Designing a minibinder against ATP synthase subunit delta

The target is ATP synthase subunit delta from a Rhodothermaceae bacterium, possibly a single domain of it: MTSSVVAQRYAQALFNETTTVSSVTDDVALLIQTLSNSSELERCLKSPVIPRHKKSAILQTLFAEYVHAVTLRFLQMLVQRGREPLLSTILDRFLVLSDESQGITPVHARVYSELSEDEQARLQSVLSTRLNRTVRLQVTEDPALMGGIVLEIGDTVYDGSVQHQLSLLQGRLHVQA

The starting binder is: SEFSDKQLDVLVNAIAGMLKLKKENGKLSKKQVKELDKAFNDGAKEGKDYDEVMEEFRKKMKQ

Backbone model:
Amino acid sequence: MTSSVVAQRYAQALFNETTTVSSVTDDVALLIQTLSNSSELERCLKSPVIPRHKKSAILQTLFAEYVHAVTLRFLQMLVQRGREPLLSTILDRFLVLSDESQGITPVHARVYSELSEDEQARLQSVLSTRLNRTVRLQVTEDPALMGGIVLEIGDTVYDGSVQHQLSLLQGRLHVQA
Amino acid sequence: SEFSDKQLDVLVNAIAGMLKLKKENGKLSKKQVKELDKAFNDGAKEGKDYDEVMEEFRKKMKQ
């Protein structure tokens, strides 16, 4: 059984708690943001040399005052079962389940250079209108695009990058040495 | 990577400080998070405790 299948099962179990404790969704957002802001925390949780009781104490110290008791118990259960290295994967799978349940469409935009906050808001608004859905927009810089934008919407990729246009021209010209 | 007990303490203080400031101010930029992490690492070398680092950092945020 692969790590992704195990992570999916834990994510489903936590997601089932949202029907009773709706604040679990906010707790997951907090956890994702905290891990995004600290790669060292994720490395700590993945480390085989840090004893489980220390990992439990760290999670208690950091989150007991900020998350619902159900969420904290879930984190402690992961440590008890040796699944804490999968935490970020579990939380990512939870977000997919949560978005699906709310009709939220995740969109990942790769752009050549940073979008201003106004540009991101406009892009999100245009996408929401065009898709007739609530959009969760994530923007990443990718200088390899050389300009333009790539939009990943569910399983569909809309590639408007300069890199892609040059690749199409190179394929047509077949400049083999 | 291996973490010493001192490195774990600095890590925990930096994340706890980030969560505290985020609760107080609503949001921290990625730059502010890096500056806070640096403040706790530097403070540890100088023997500063959690509260001392936090107070100094709060003063910087008001500028």

All structures and binding outcomes here come from computer prediction, not measurement.

What happens with the swap K22I, given that the binder's Lys22 hydrogen-bonds to the target's Gln33 and rests against it? The result is a large predicted gain, and this candidate becomes the incumbent, the design to beat. Ile22 loses the hydrogen bond and only grazes Gln33, so the contacts do not explain the gain. A nonpolar side chain may simply be more comfortable near the target's Leu30.

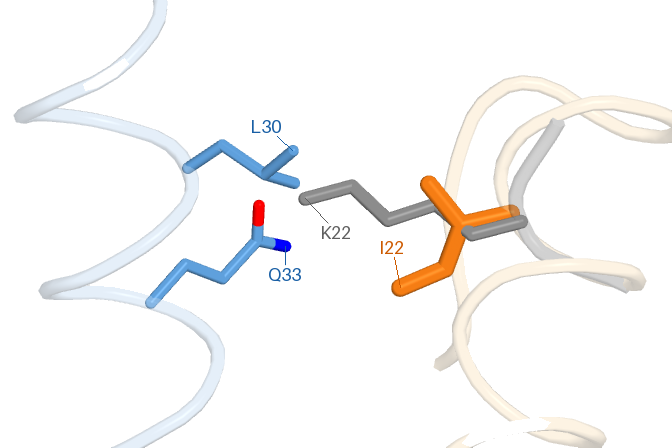
K22I beside the target's Leu30 and Gln33, with the old side chain gray, the new one orange and target residues blue. Only one of the repeated predictions is pictured each time, with dashes for its possible hydrogen bonds; the text counts only contacts that most of the models share.

How does K20E fare, reversing the charge of a binder residue that just brushes the target's Tyr66? Computed binding goes down, and Lys20 stays. Glu20 makes the same faint contact, leaving no visible cause for the loss.

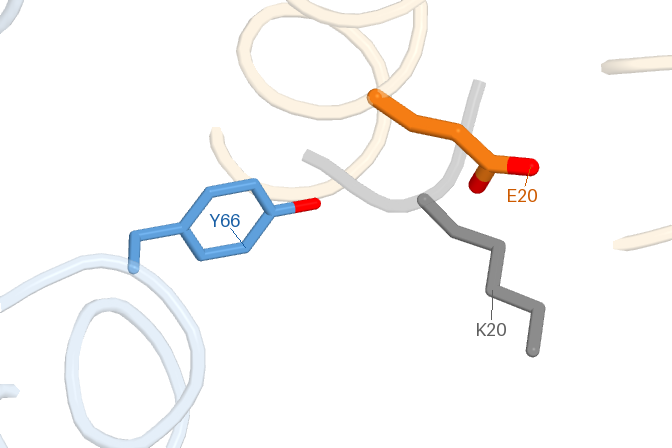
K20E with the target's Tyr66.

The binder's Val33, in its second helix, lies against the target's Asn37. What does V33K do? The candidate badly underperforms in silico and is dropped. It has no reliably predicted binding position, so its contacts cannot be read. A long, charged lysine plausibly fits poorly where a compact side chain meets the target.

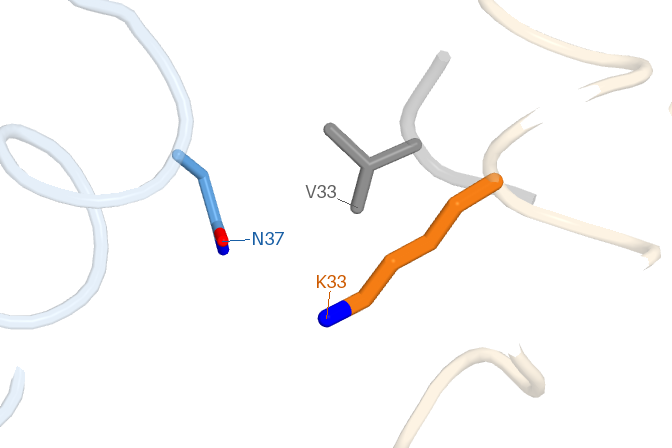
V33K, overlaid on the earlier design's pose, with the target's Asn37.

What about L8I together with L11I? In the binder's first helix, Leu8 lightly touches the target's Cys44, Ile50, Lys54 and Ile58, while Leu11 sits against Glu40 and Leu41. The pair brings a large predicted loss, and both leucines stay. Ile8 presses more firmly on Ile50, Lys54 and Ile58, and the binder's Phe3 picks up Ser47, but Ile11 keeps only Glu40. Losing Leu41 may matter, as may isoleucine's branching close to the helix backbone, though neither swap can be blamed individually.

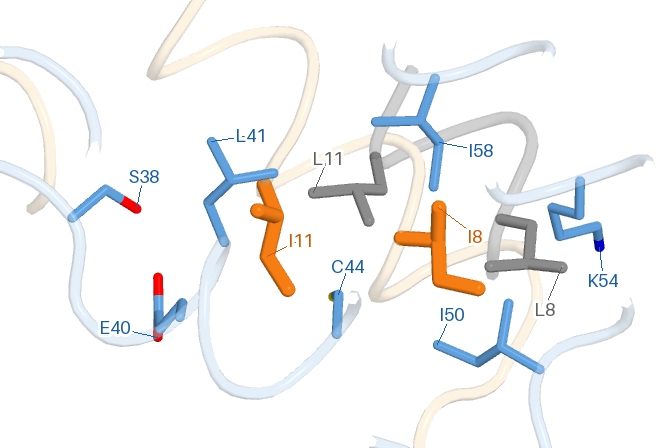
L8I and L11I among target residues including Glu40, Leu41, Ile50, Lys54 and Ile58.

How does L8P alone affect the binder, where Leu8 skims the target's Cys44, Ile50, Lys54 and Ile58? Computed binding falls steeply, and the swap is discarded. The prediction settles on no convincing complex. Proline lacks the backbone hydrogen that a helix uses for bonding, so it probably distorts the helix facing the target.

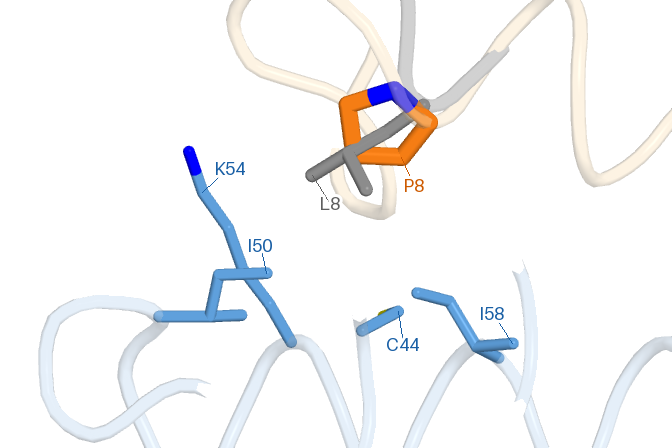
L8P, overlaid on the earlier design's pose, with the target's Cys44, Ile50, Lys54 and Ile58.

Leu28, in the loop between the binder's helices, has no lasting contact with the target. What comes of L28I? This candidate outperforms the incumbent in silico and replaces it. Ile28 reaches the target's Gln33 and Asn37, though only lightly. Its different branching may help the loop settle against that surface.

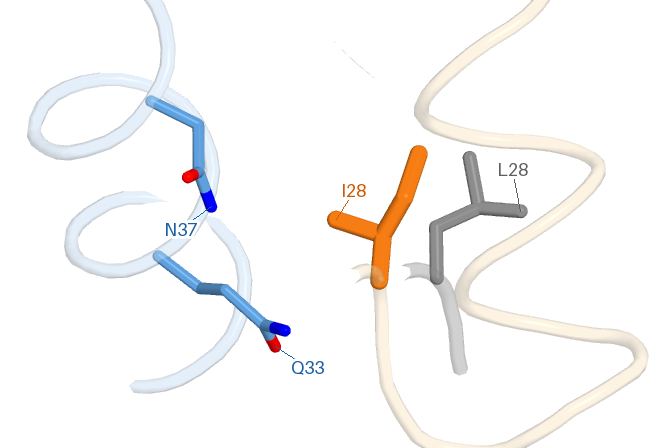
L28I with the target's Gln33 and Asn37.

With Ile28 in place, what does K20E do to the binder, whose Lys20 still grazes the target's Tyr66? It gives another predicted loss and is set aside. Glu20 keeps the light touch, and a potentially repulsive approach between the binder's Asp37 and the target's Glu40 disappears. Neither accounts for the decline.

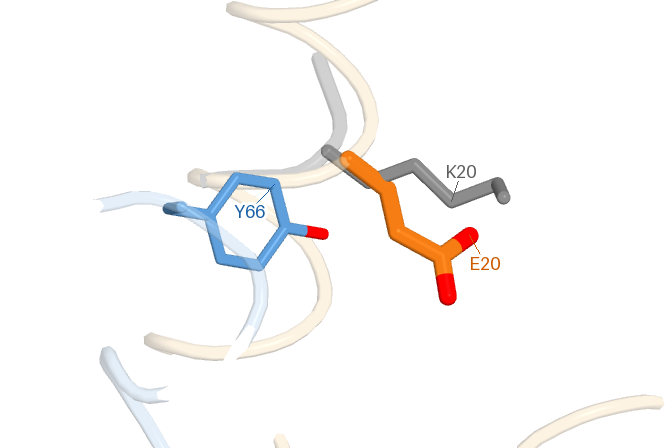
K20E next to the target's Tyr66.

What follows from combining L8A and I15L? The binder's Leu8 brushes the target's Cys44, Ile50, Lys54 and Ile58, and Ile15 nestles against Ser38, Leu41 and Leu62. Computed binding drops sharply, so the incumbent stands. The candidate cannot be placed on the target with confidence. Alanine removes nonpolar bulk and leucine reshapes a central contact, and either could be responsible.

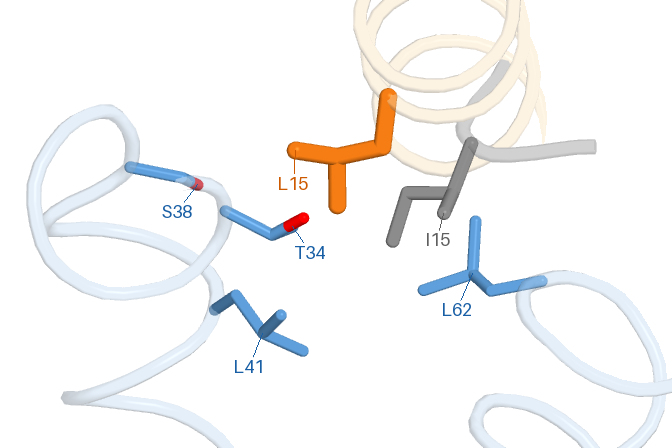
I15L with the target's Thr34, Ser38, Leu41 and Leu62.

How do the binder loop swaps E2G and K27I perform, when Glu2 only skims the target's Val49 and Lys27 only skims Gln33? They underperform in silico by a wide margin and are not kept. Gly2 still grazes Val49, while Ile27 makes no regular contact. The binder's Phe3 gains the target's Glu40, and its Asp37 no longer crowds that residue. Such modest shifts do not explain so large a loss or show which swap causes it.

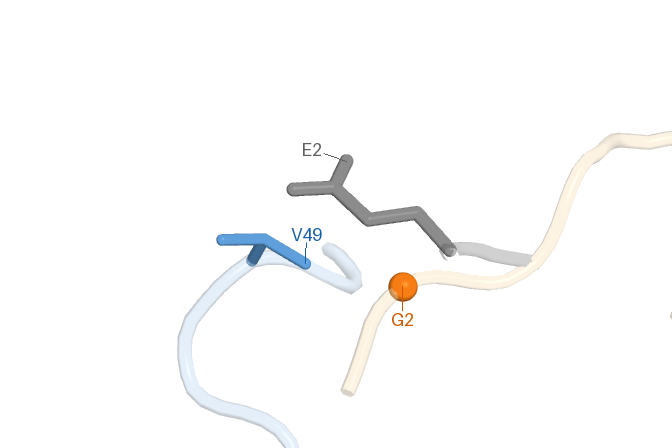
E2G with the target's Val49.

The binder's Asp5 forms a salt bridge with the target's Lys54, and Met18 lies on Thr34 and Asn37. What is the effect of D5E with M18L? Computed binding goes down, and both original residues stay. Glu5 and Leu18 keep the same partners. Elsewhere, the binder's Lys23 gains the target's Leu30, Ile15 loses Ser38, and Asp37 no longer sits close to Glu40. The helix may be seated less well, but the two swaps cannot be separated.

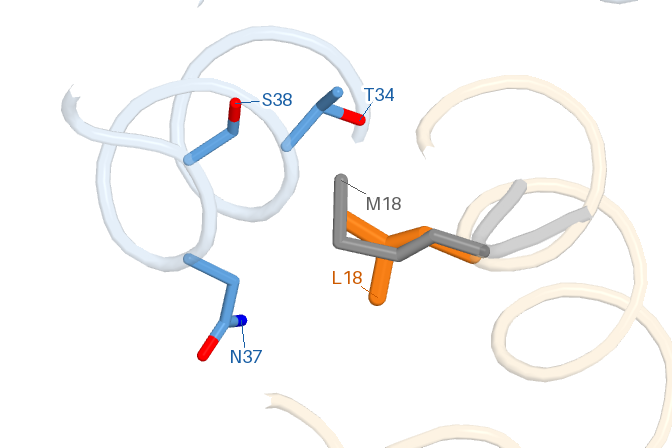
M18L with the target's Thr34, Asn37 and Ser38.

What does G26N do at a binder loop position with no sustained target contact? The outcome is a predicted loss, and glycine is retained. Asn26 makes no lasting contact either, and the binder's Asp37 again loses its closeness to the target's Glu40. The contacts offer no cause, but glycine's backbone freedom may suit this turn.

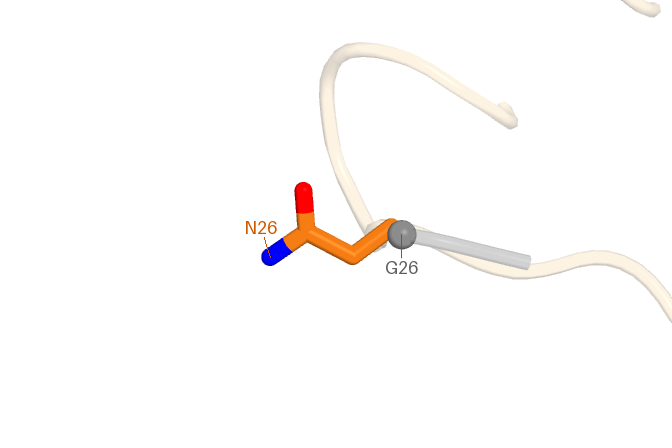
G26N, with no target residue near enough to be drawn.

What about I15V with V33A, where the binder's Ile15 meets the target's Ser38, Leu41 and Leu62, and Val33 meets Asn37? Computed binding goes up, making this candidate the incumbent. Val15 keeps Leu41 and Leu62 but gives up Ser38, and Ala33 keeps Asn37. The binder's Leu11 now rests on Leu41 and Cys44, and Ile28 makes a backbone hydrogen bond to Gln33. Smaller side chains may let the binder sit closer, which would fit the result with lysine at binder position 33, though the credit belongs to the pair. The like-charge approach of Asp37 to the target's Glu40 also vanishes, but it does so in several losing candidates too.

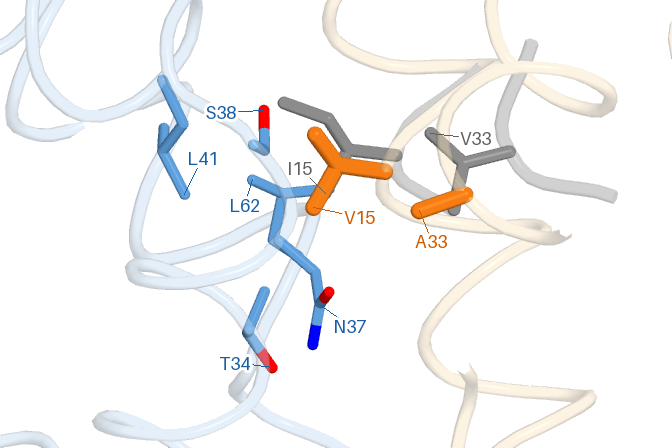
I15V and V33A with the target's Thr34, Asn37, Ser38, Leu41 and Leu62.

On this incumbent, how does K20E fare, with the binder's Lys20 still at the fringe of the target's Tyr66? Computed binding is essentially unchanged, and lysine stays. Glu20 grazes Tyr66 as before. The swap's cost seems to depend on the rest of the binder, and in no setting does it bring a predicted gain.

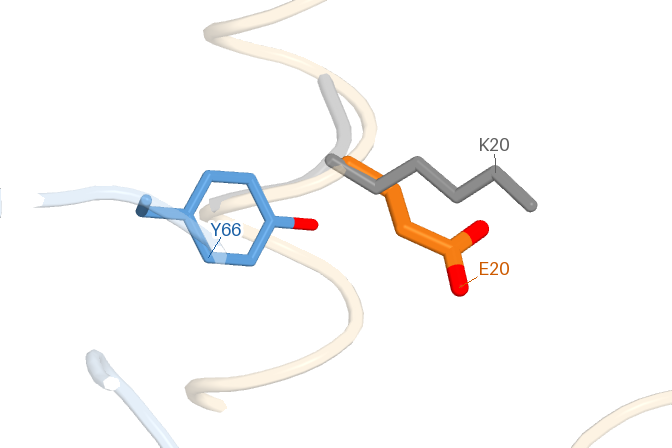
K20E alongside the target's Tyr66.

The binder's Leu19 is surrounded by the target's Leu30, Thr34, Leu62, Phe63 and Tyr66. What does L19I change? The candidate roughly ties in silico, so the incumbent remains. Ile19 keeps all those neighbours, and the binder's Lys23 adds Leu30. This largely nonpolar patch appears to accept either shape.

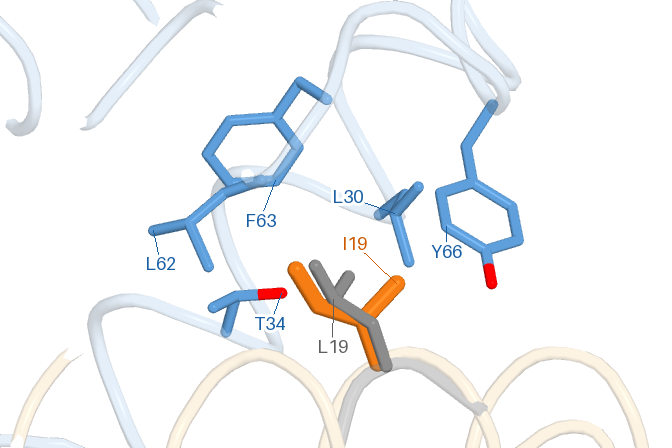
L19I with the target's Leu30, Thr34, Leu62, Phe63 and Tyr66.

What results from L11K, given that the binder's Leu11 lies against the target's Glu40, Leu41 and Cys44? A large predicted loss rules it out. Lys11 touches Glu40 and forms a salt bridge with it, and the binder's Val12 gains Leu62, but position 11 loses Leu41 and Cys44. The charge pair apparently cannot replace that nonpolar packing. The earlier candidate with Ile11 also lost Leu41.

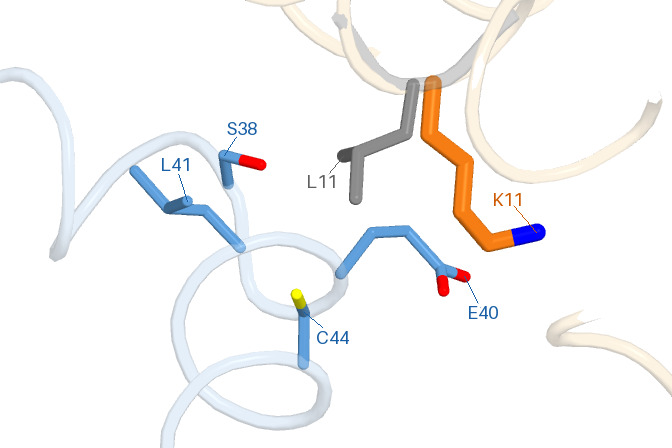
L11K with the target's Ser38, Glu40, Leu41 and Cys44.

How does L19V fare, shortening the binder side chain that touches the target's Leu30, Thr34, Leu62, Phe63 and Tyr66? Computed binding holds about level, and leucine is kept. Val19 loses only Leu62, while the binder's Lys23 gains Leu30. As with isoleucine, nonpolar character seems to matter more here than exact shape.

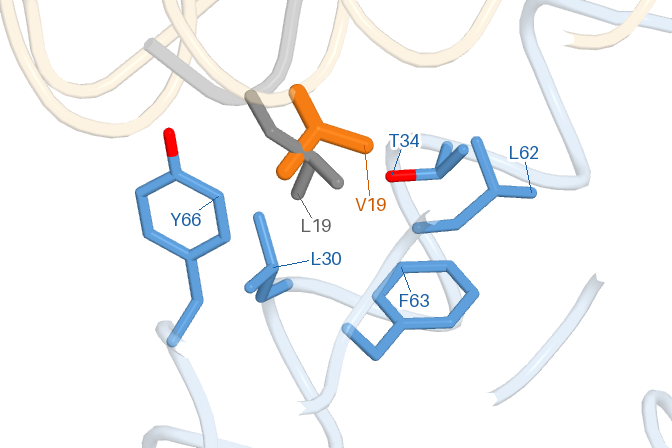
L19V with the target's Leu30, Thr34, Leu62, Phe63 and Tyr66.

In the incumbent, the binder's Glu2 makes a salt bridge with the target's Arg43. What does E2A do? There is no clear predicted change, and the swap is not adopted. Ala2 merely brushes Arg43 and Val49, while the binder's Ser1 gains a backbone hydrogen bond to Ser47. The bridge may be worth little at this loose chain end, or the new bond may offset its loss.

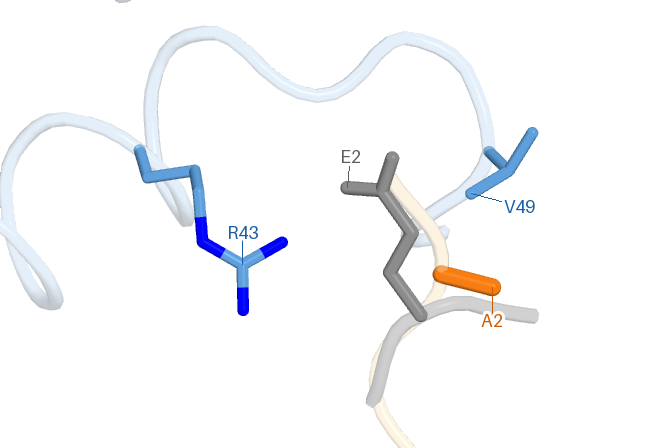
E2A with the target's Arg43 and Val49.

The best design overall carries I15V, K22I, L28I and V33A. It far outperforms the starting binder in silico, and its interface is predicted with confidence.

Its sequence is: SEFSDKQLDVLVNAVAGMLKLIKENGKISKKQAKELDKAFNDGAKEGKDYDEVMEEFRKKMKQ

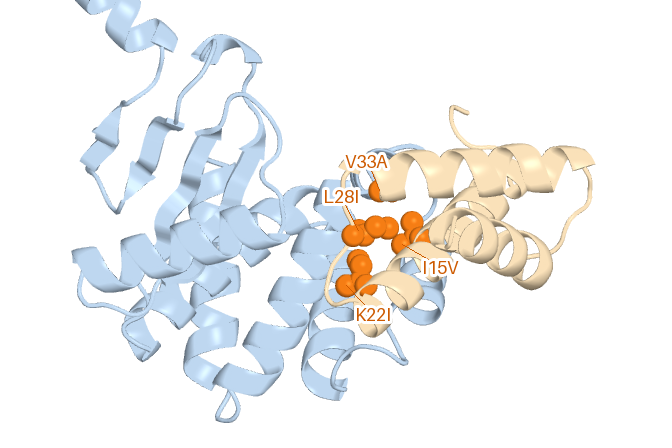
The whole final complex, with the target pale blue, the binder pale orange and the side chains that differ from the start as orange spheres.

Against this target, the predictions favor an unbroken first helix with a nonpolar face. That means leucine at binder position 11 against the target's Leu41 and Cys44, valine at 15 against Leu41 and Leu62, and leucine, isoleucine or valine at 19 among Leu30, Phe63 and Tyr66. Isoleucine is favored at binder positions 22 and 28, near the target's Gln33, and a small side chain at 33 against Asn37, although Ala33 and Val15 are only tested together. The binder's Phe3, Val12 and Met18 add packing, and Asp5 pairs with the target's Lys54, but their separate worth is untested.

The predictions also favor keeping the binder's Leu8 and Gly26, despite their faint or absent contacts. They argue against proline at binder position 8, lysine at 11 or 33, glutamate at 20, and trading nonpolar packing for a salt bridge.